# A nanobody against a halobacterial Mrr domain

A proline sits in a loop of the target, between an alanine-rich helix and a short strand, where its nonpolar ring offers a binder something to rest against. The target is a restriction endonuclease type IV Mrr domain-containing protein from Halobacteria, possibly just one domain of it. All structures and binding outcomes here came from computer prediction, and none was measured experimentally.

Target sequence: MATAARGRWPRHDSVFRLRPKPPHMRHPADRIAALPDAEFAAFVERLGDVWPEYGATASPVTPDGTVELSLARERPGEEPDRALVRVSRSETTVEAVDDFAVLAAERGLEFAVLATVDEVSSDAAARARAAPVELYDGVGLVALARDADVELPDADVDADSEPES

Starting nanobody: QVQLQESGGGLVQAGGSLRLSCAASGSLSSFKGVGWYRQAPGKQREFVAISLPYLTSYAGSVKGRFTISRDNAKNTVYLQMNSLEPEDTAVYYCNVMLPFGQYWGQGTQVTVSA

This is the structural model for those sequences.
């Protein structure tokens, strides 16, 4: 039996479909940002596949548009390795990097990842390089998802649907 | 490899003070952070204090009593512990954080008698 999802990626071969974009082409990170809260949380939960040795649990979306992904990897006879991935739909500030670095230390995390669907200022990026935090902007977030074969939101239909009339 | 050598632990009466030291084999300025953790018998290791390039933070249970500091010229991290309480009894670990992982000292015992 053929898988239902496969019947149509016949055009994946088309280069011009990927290159000659309208001047206002929406980046896949913009489609992630536009997800309803439940779908955004589900996307972040699937992002746990980036770290396959860790069990992953996603929080609900916070009022500021953030989902936390708690990661744990069992170690025989020892306390588990723990990590945290925080994915935000808002701008990442220097203060957010500092607060997250402190949180990572407080929890003894093996690693800490702060990601946003947005761009990251040079100041926030520089601060993250000096702290025990990895920081990803929207481009990096999409790359993480693709590396783990996590499906990106299908916004092609949503992006073209302008209802108003 | 980074080597950490802790000293300054011991037995002290409640209300007393101790200063822990942690000498690092590498330059402290090359680490992303340095910190102190502790583990009491039968409990999980818990955070005590961290020093990052731009900020310092403490566990709530030690704020105002403990002070982390470092001397980059001596590659040494310190923990000044004042107003010690019996519940501060634990093995204290120095920790340094790198881009890829962290290193721990062997630990030094602090025992606070009532």
């Amino acid at each position: 039996m053929a898988t239902a999802a496969r019947g149509r990626w016949p055009r994946h071969d088309s280069v011009f479909r990927l290159r000659p974009k309208p001047p206002h082409m929406r980046h896949p990170a913009d489609r992630i940002a536009a997800l309803p809260d439940a779908e955004f949380a589900a996307f972040v939960e699937r992002l746990g596949d980036v770290w396959p040795e860790y069990g992953a649990t996603a929080s609900p979306v916070t009022p500021d548009g953030t989902v936390e992904l708690s990661l744990a990897r069992e170690r025989p006879g020892e306390e588990p390795d723990r990590a945290l991935v925080r994915v935000s739909r808002s701008e990442t500030t220097v203060e957010a990097v500092d607060d997250f670095a402190v949180l990572a230390a407080e929890r003894g995390l093996e690693f800490a990842v702060l990601a946003t669907v947005d761009e990251v200022s040079s100041d926030a990026a520089a601060r993250a390089r000096a702290a025990p935090v990895e920081l990803y902007d929207g481009v990096g977030l999409v790359a993480l998802a693709r590396d783990a074969d996590v499906e990106l939101p299908d916004a092609d239909v949503d992006a073209d649907s302008e209802p108003e009339s | 490899q980074v080597q950490l050598q802790e000293s300054g632990g011991g037995l002290v009466q409640a209300g007393g003070s101790l200063r822990l030291s942690c000498a690092a084999s590498g330059s402290l300025s090359s680490f992303k952070g340095v910190g102190w953790y502790r583990q009491a018998p039968g409990k999980q290791r818990e955070f005590v204090a961290i020093s990052l390039p731009y900020l310092t933070s403490y566990a709530g249970s030690v704020k105002g009593r403990f002070t982390i500091s470092r001397d980059n010229a001596k590659n040494t991290v310190y923990l000044q512990m004042n107003s010690l309480e019996p519940e501060d009894t634990a093995v204290y670990y120095c920790n340094v954080m790198l881009p890829f992982g962290q290193y721990w000292g062997q630990g030094t015992q602090v025992t606070v008698s009532a």

Residues are numbered sequentially along each chain, not by an antibody scheme. The proline, target P132, was initially flanked by binder K32 (CDR1), L52 (CDR2) and M97 (CDR3). Framework residues Y37 and F47 met the target helix carrying A105. Each trial altered the template, meaning the best design so far, and was judged against it.

## CDR2 beside the target's helices

Trial 1 made the change Y54L in CDR2, where the tyrosine lay against target R127. It was predicted to be neutral, and the template stayed. Leucine kept that contact while the nanobody settled into a different position, with binder K32 gaining a salt bridge to target E134 and a hydrogen bond to the backbone of target A128. New contacts in a model need not add up to a better design.

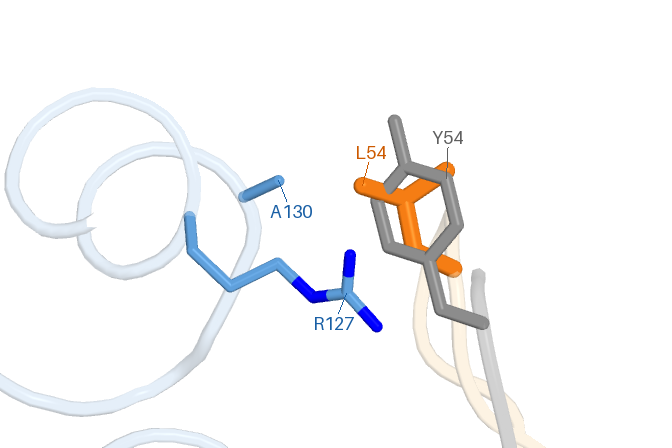
Y54L near target R127 and A130, with the old side chain in gray, the new one in orange and target residues in blue. Throughout, dashed lines are the polar contacts of just the one model drawn; only those that persist from model to model count as bonds in the text.

Trial 2 tried Y54F, removing only the hydroxyl from the ring beside target R127. This too was predicted to be neutral and was not kept. Phenylalanine touched target D98, R127, A130 and A131, but the wider contact brought no advantage. Apparently neither the hydroxyl nor the ring was essential.

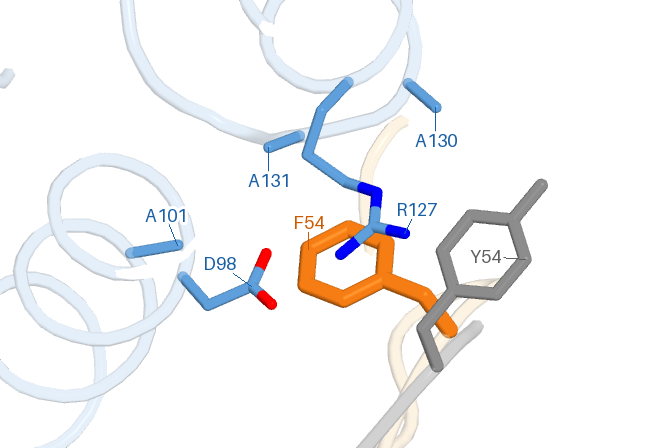
Y54F among target D98, R127, A130 and A131.

## The middle of CDR3 and the flank of CDR2

Trial 3 introduced F100R/G101S in CDR3. The phenylalanine had only grazed target E134, and the glycine had no consistent partner. The pair was predicted to be beneficial and became the template. As the binder repositioned, R100 lay against target F111 and formed a salt bridge with E134, while S101 still made no lasting contact. A positive charge beside an acidic residue was the likely explanation, although this trial could not separate the two changes.

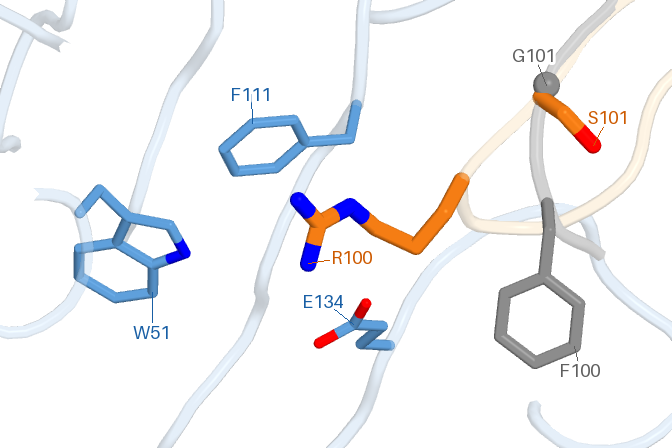
F100R/G101S with target W51, F111 and E134.

In trial 4, L55I altered a CDR2 leucine resting on target D98 and V102. The predicted effect was neutral, so leucine remained. Isoleucine reached the same residues, and binder L52 picked up target A101. This patch of helix seemed to accept either shape of aliphatic side chain.

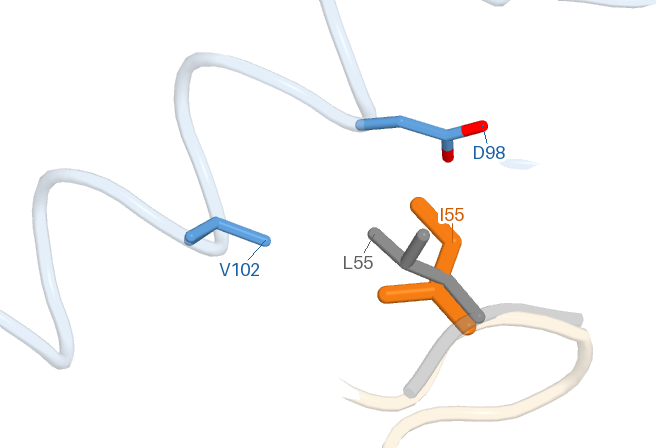
L55I against target D98 and V102.

Trial 5, R100N, replaced the CDR3 arginine that touched target F111 and paired with E134. The change was predicted to be deleterious and was dropped. Asparagine, shorter and uncharged, only brushed E134. Because S101 was still present, the result suggested that the arginine itself mattered.

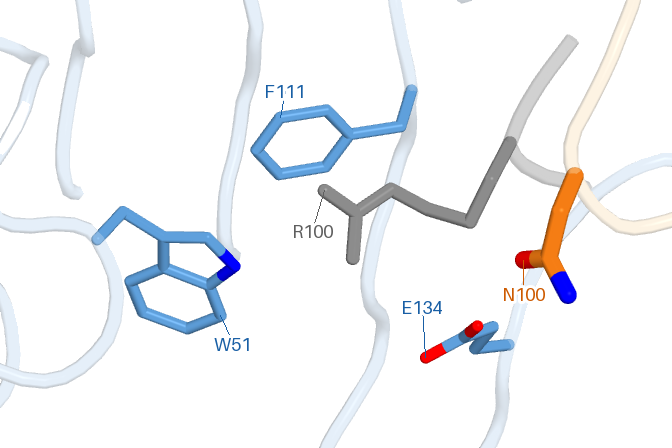
R100N near target W51, F111 and E134.

## CDR3 along the target's loops

Trial 6 made M97R at the base of CDR3, where methionine leaned on target P132. Predicted to be beneficial, it was carried forward. R97 formed a hydrogen bond with the backbone of target L109, and binder Q102 gained a hydrogen bond to the backbone of target G108 and contact with E110. Backbone carbonyls near the end of a helix often lack partners, and arginine probably supplied a donor long enough to reach one.

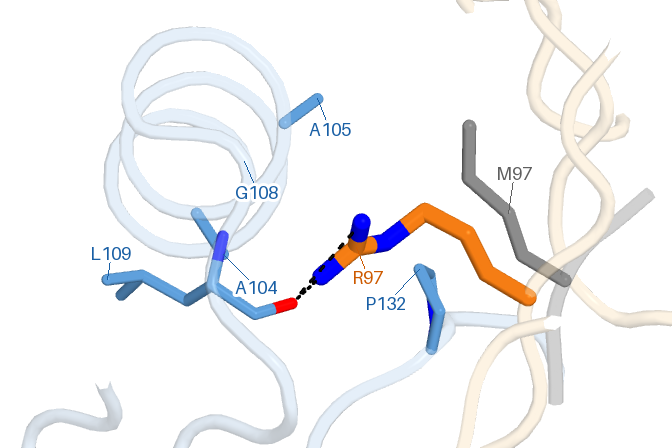
M97R among target A104, A105, G108, L109 and P132.

Trial 7 put R97N in place of the arginine bonded to target L109. The prediction was strongly deleterious, and R97 stayed. Asparagine touched only target P132, and binder Q102 lost its hold on target G108 and E110. Polarity alone was evidently insufficient, presumably because the short amide could not span the gap.

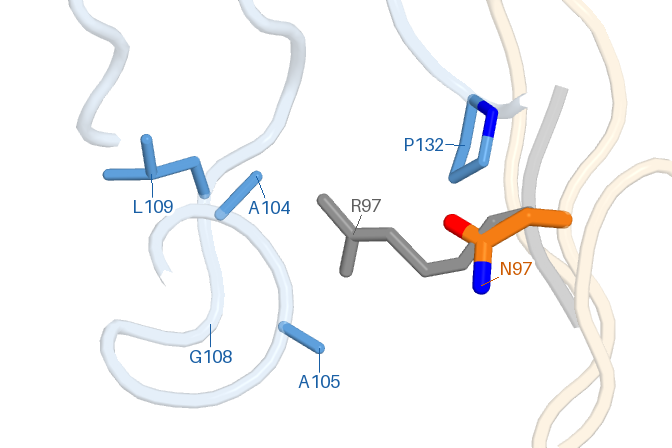
R97N with target L109, P132 and nearby residues.

Next door, binder L98 made only glancing contact with target P132, and trial 8 changed it by L98S. This was predicted to be neutral and was set aside. Serine was just as peripheral. Binder P99 came against target P132 while binder Q102 left target E110, in what may have been an even exchange.

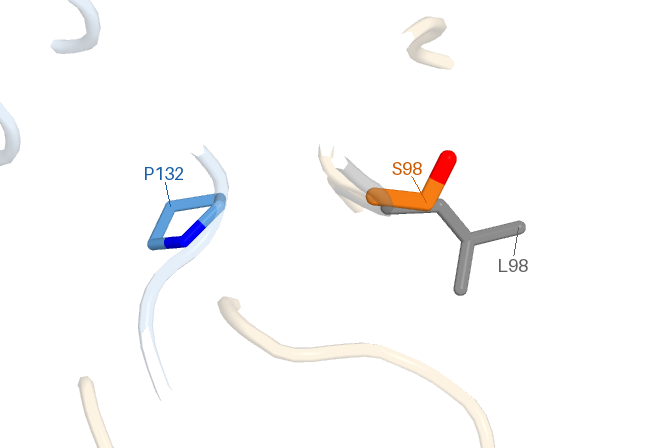
L98S near target P132, with the old binder laid onto the new pose.

## CDR2 and CDR3 across the site

Trial 9 combined I50P/S57G in CDR2, where isoleucine had rested on target A105 and serine on target V102. The pair was predicted to be strongly deleterious and was discarded. No reliable binding arrangement emerged, so there were no new contacts to interpret. Proline removes a backbone hydrogen-bond donor and glycine adds flexibility, so either might have unsettled the strands supporting CDR2.

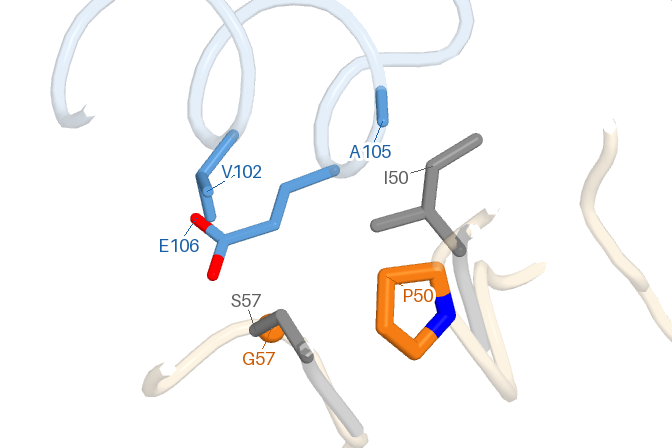
I50P/S57G near target V102, A105 and E106, with the variant laid onto the earlier design's pose.

Trial 10 reversed a charge with R100E, at the CDR3 position salt-bridged to target E134. The result was predicted to be deleterious, leaving arginine in place. Glutamate merely skimmed target T3 and A4, and binder Q102 lost its contacts with target G108, L109 and E110. Like asparagine, glutamate could not supply a positive partner for E134, and it may also have been repelled.

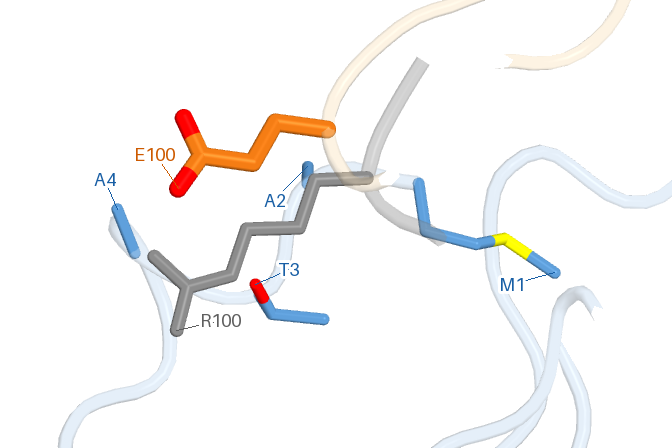
R100E near target M1, A2, T3 and A4, with the old binder laid onto the new pose.

In trial 11, L52G/R97L replaced the CDR2 leucine on target P132 and the CDR3 arginine bonded to target L109. Together they were predicted to be strongly deleterious, and neither was kept. The model could not place this variant with confidence. Glycine offered no side chain to cover the proline, and leucine no side-chain donor for the backbone, but their shares of the loss could not be separated.

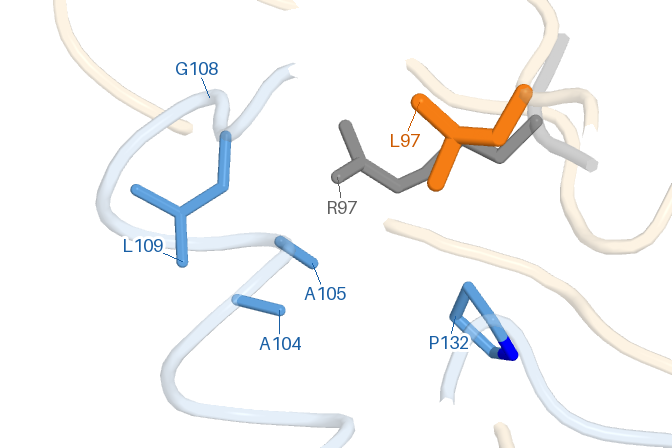
R97L, one of the paired changes, among target A104, A105, G108, L109 and P132.

Trial 12 made P53I/Y54R in CDR2. The proline had touched target A130, and the tyrosine both R127 and A130. This combination was predicted to be deleterious and was not adopted. I53 still met A130, while R54 lay against target R127, bringing like charges together. Repulsion was a plausible cause, though losing the proline's restraint on the loop could also have contributed.

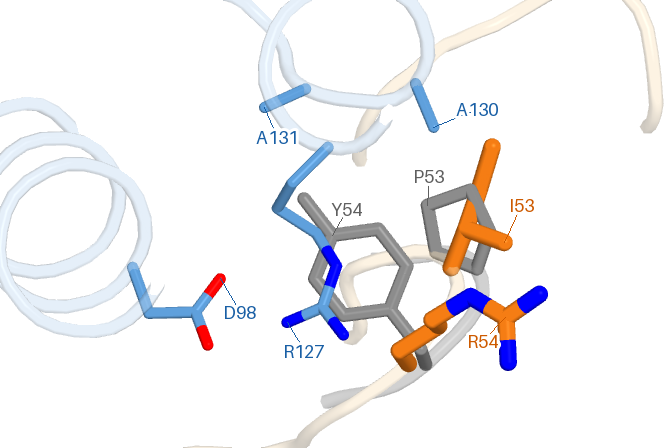
P53I/Y54R beside target D98, R127, A130 and A131.

Trial 13 applied L98N to the CDR3 leucine at the fringe of target P132. It was predicted to be beneficial, and N98 entered the template. Asparagine itself hardly met the target. Binder P99 gained contact with target P132 and V133, while binder Q102 lost its contacts with target G108 and E110. An effect on loop shape was possible, but serine had produced similar rearrangements without a gain, so the contacts did not fully explain the result.

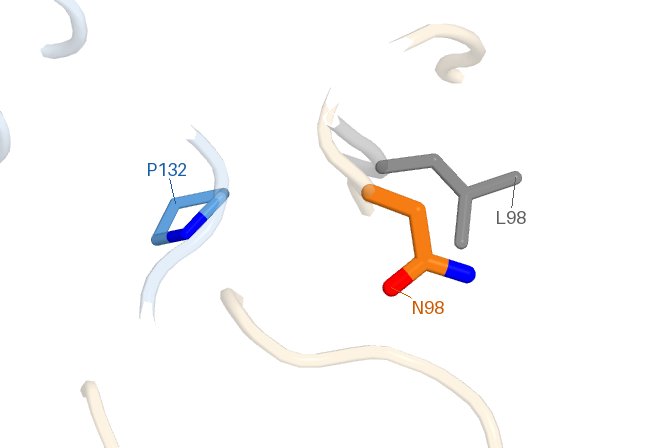
L98N beside target P132.

Trial 14 repeated Y54F on this newer template, in which the tyrosine touched target R127 and A130. Once again it was predicted to be neutral, and tyrosine was retained. The ring's contacts extended to target D98 and A131, and framework Q44 met target E79. The hydroxyl appeared just as dispensable after CDR3 had been altered.

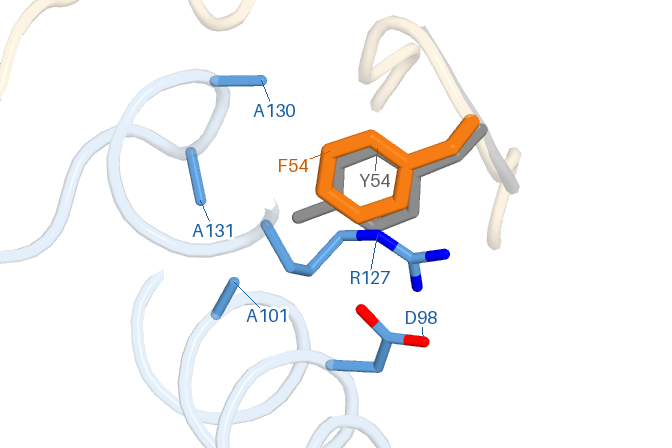
Y54F in the newer template, near target D98, R127, A130 and A131.

## The binder loops around target P132

Trial 15 paired K32Y/L55N. The CDR1 lysine had hydrogen-bonded to the backbone of target R129 and lain along A130, A131 and P132, while the CDR2 leucine touched target D98 and V102. The outcome was predicted to be strongly deleterious, and the template stood. Y32 kept the surface contacts but not the hydrogen bond. N55 still touched V102 and bonded to the backbone of D98. The binder shifted, pulling its L52 off target P132 and bringing its S57 into a hydrogen bond with target E106. The new polar contacts apparently did not repay the losses, though neither change could be blamed alone.

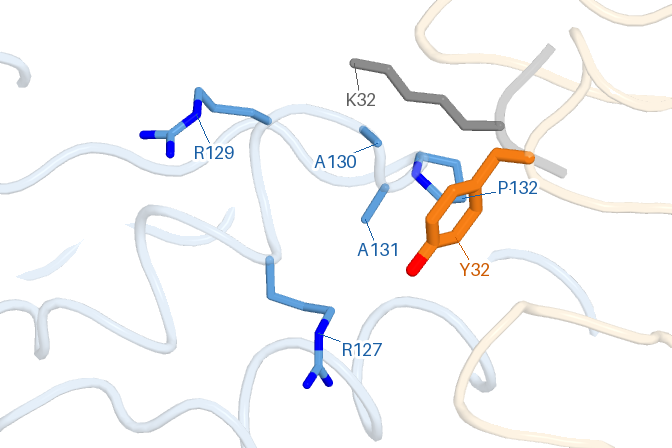
K32Y, one of the paired changes, along target R129, A130, A131 and P132.

Trial 16 tested P53S, at the CDR2 proline resting on target A130. It came out neutral in the prediction and was not retained. Serine made only faint contact with A130. Binder Y54 gained a hydrogen bond to target D98, and binder R100 fitted less closely against target E134. The proline ring seemed replaceable, at least by a small residue.

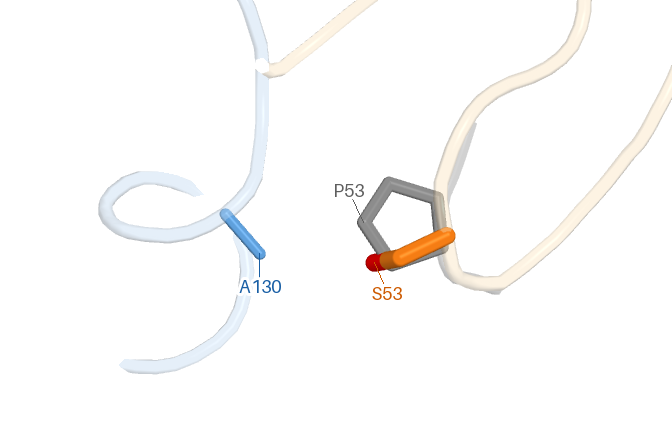
P53S next to target A130.

In trial 17, G33I added a branched side chain to a CDR1 glycine that scarcely reached target P132. This was predicted to be strongly deleterious, so glycine stayed. I33 pressed against target A131 and P132, but binder K32 lost both of those contacts and its hydrogen bond to target R129. The added bulk probably displaced a more useful neighbor.

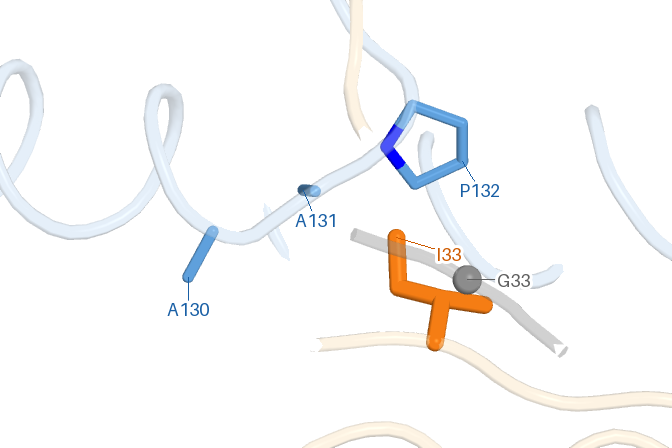
G33I against target A130, A131 and P132.

Trial 18 made R97Y in CDR3, where arginine bonded to the backbone of target L109 and also touched P132. Tyrosine was predicted to be strongly deleterious and was rejected. It kept the P132 contact but not the backbone bond. Binder Q102 lost a hydrogen bond to target E110, although binder R100 gained contact with target F111. Methionine, asparagine and tyrosine had all reached the proline, so arginine's advantage most likely lay in its bond to L109.

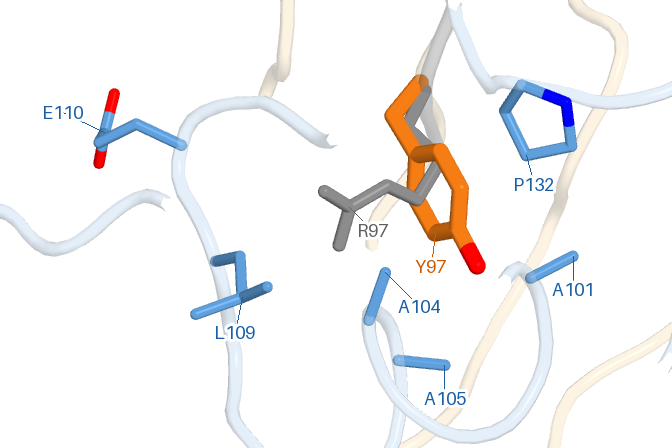
R97Y among target A105, L109, E110 and P132.

## What the target asks of a binder

The best design came from trial 13 and carried M97R/L98N/F100R/G101S. It was predicted to bind far better than the starting nanobody, with a confidently modelled interface.

Final nanobody: QVQLQESGGGLVQAGGSLRLSCAASGSLSSFKGVGWYRQAPGKQREFVAISLPYLTSYAGSVKGRFTISRDNAKNTVYLQMNSLEPEDTAVYYCNVRNPRSQYWGQGTQVTVSA

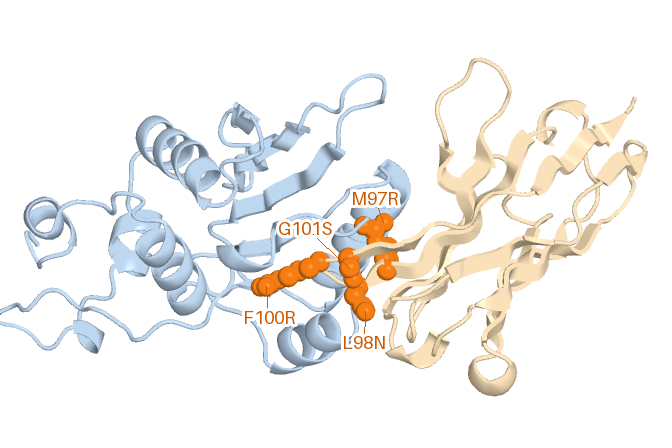
The final complex, with the target in pale blue, the binder in pale orange and side chains that differ from the start as orange spheres.

The predictions favored long, positively charged side chains at two CDR3 positions: R97 to reach the backbone of target L109, and R100 to pair with target E134. Asparagine or tyrosine at 97 was very costly, and asparagine or glutamate at 100 was also unfavorable. Asparagine was preferred at binder position 98 for unclear reasons, and S101 was never tested alone.

Around target P132, the models favored keeping binder K32 bonded to the backbone of target R129, with glycine at 33 leaving it room and L52 and P99 covering the proline. Binder Y37, F47 and I50 rested on target A105, and L55 and S57 on target V102. Support for keeping K32, I50, L52, L55 and S57 came mainly from paired changes, while Y37 and F47 were never varied.

Parts of CDR2 were more permissive, accepting serine at 53, leucine or phenylalanine at 54 and isoleucine at 55 without predicted gain. The predictions argued against bulk at binder position 33 and, less certainly, against a positive charge beside target R127 or proline and glycine substitutions at 50, 52 and 57. Overall, they favored a nonpolar fit around the target's proline and neighboring helix, with arginines reaching the polar groups at its edge.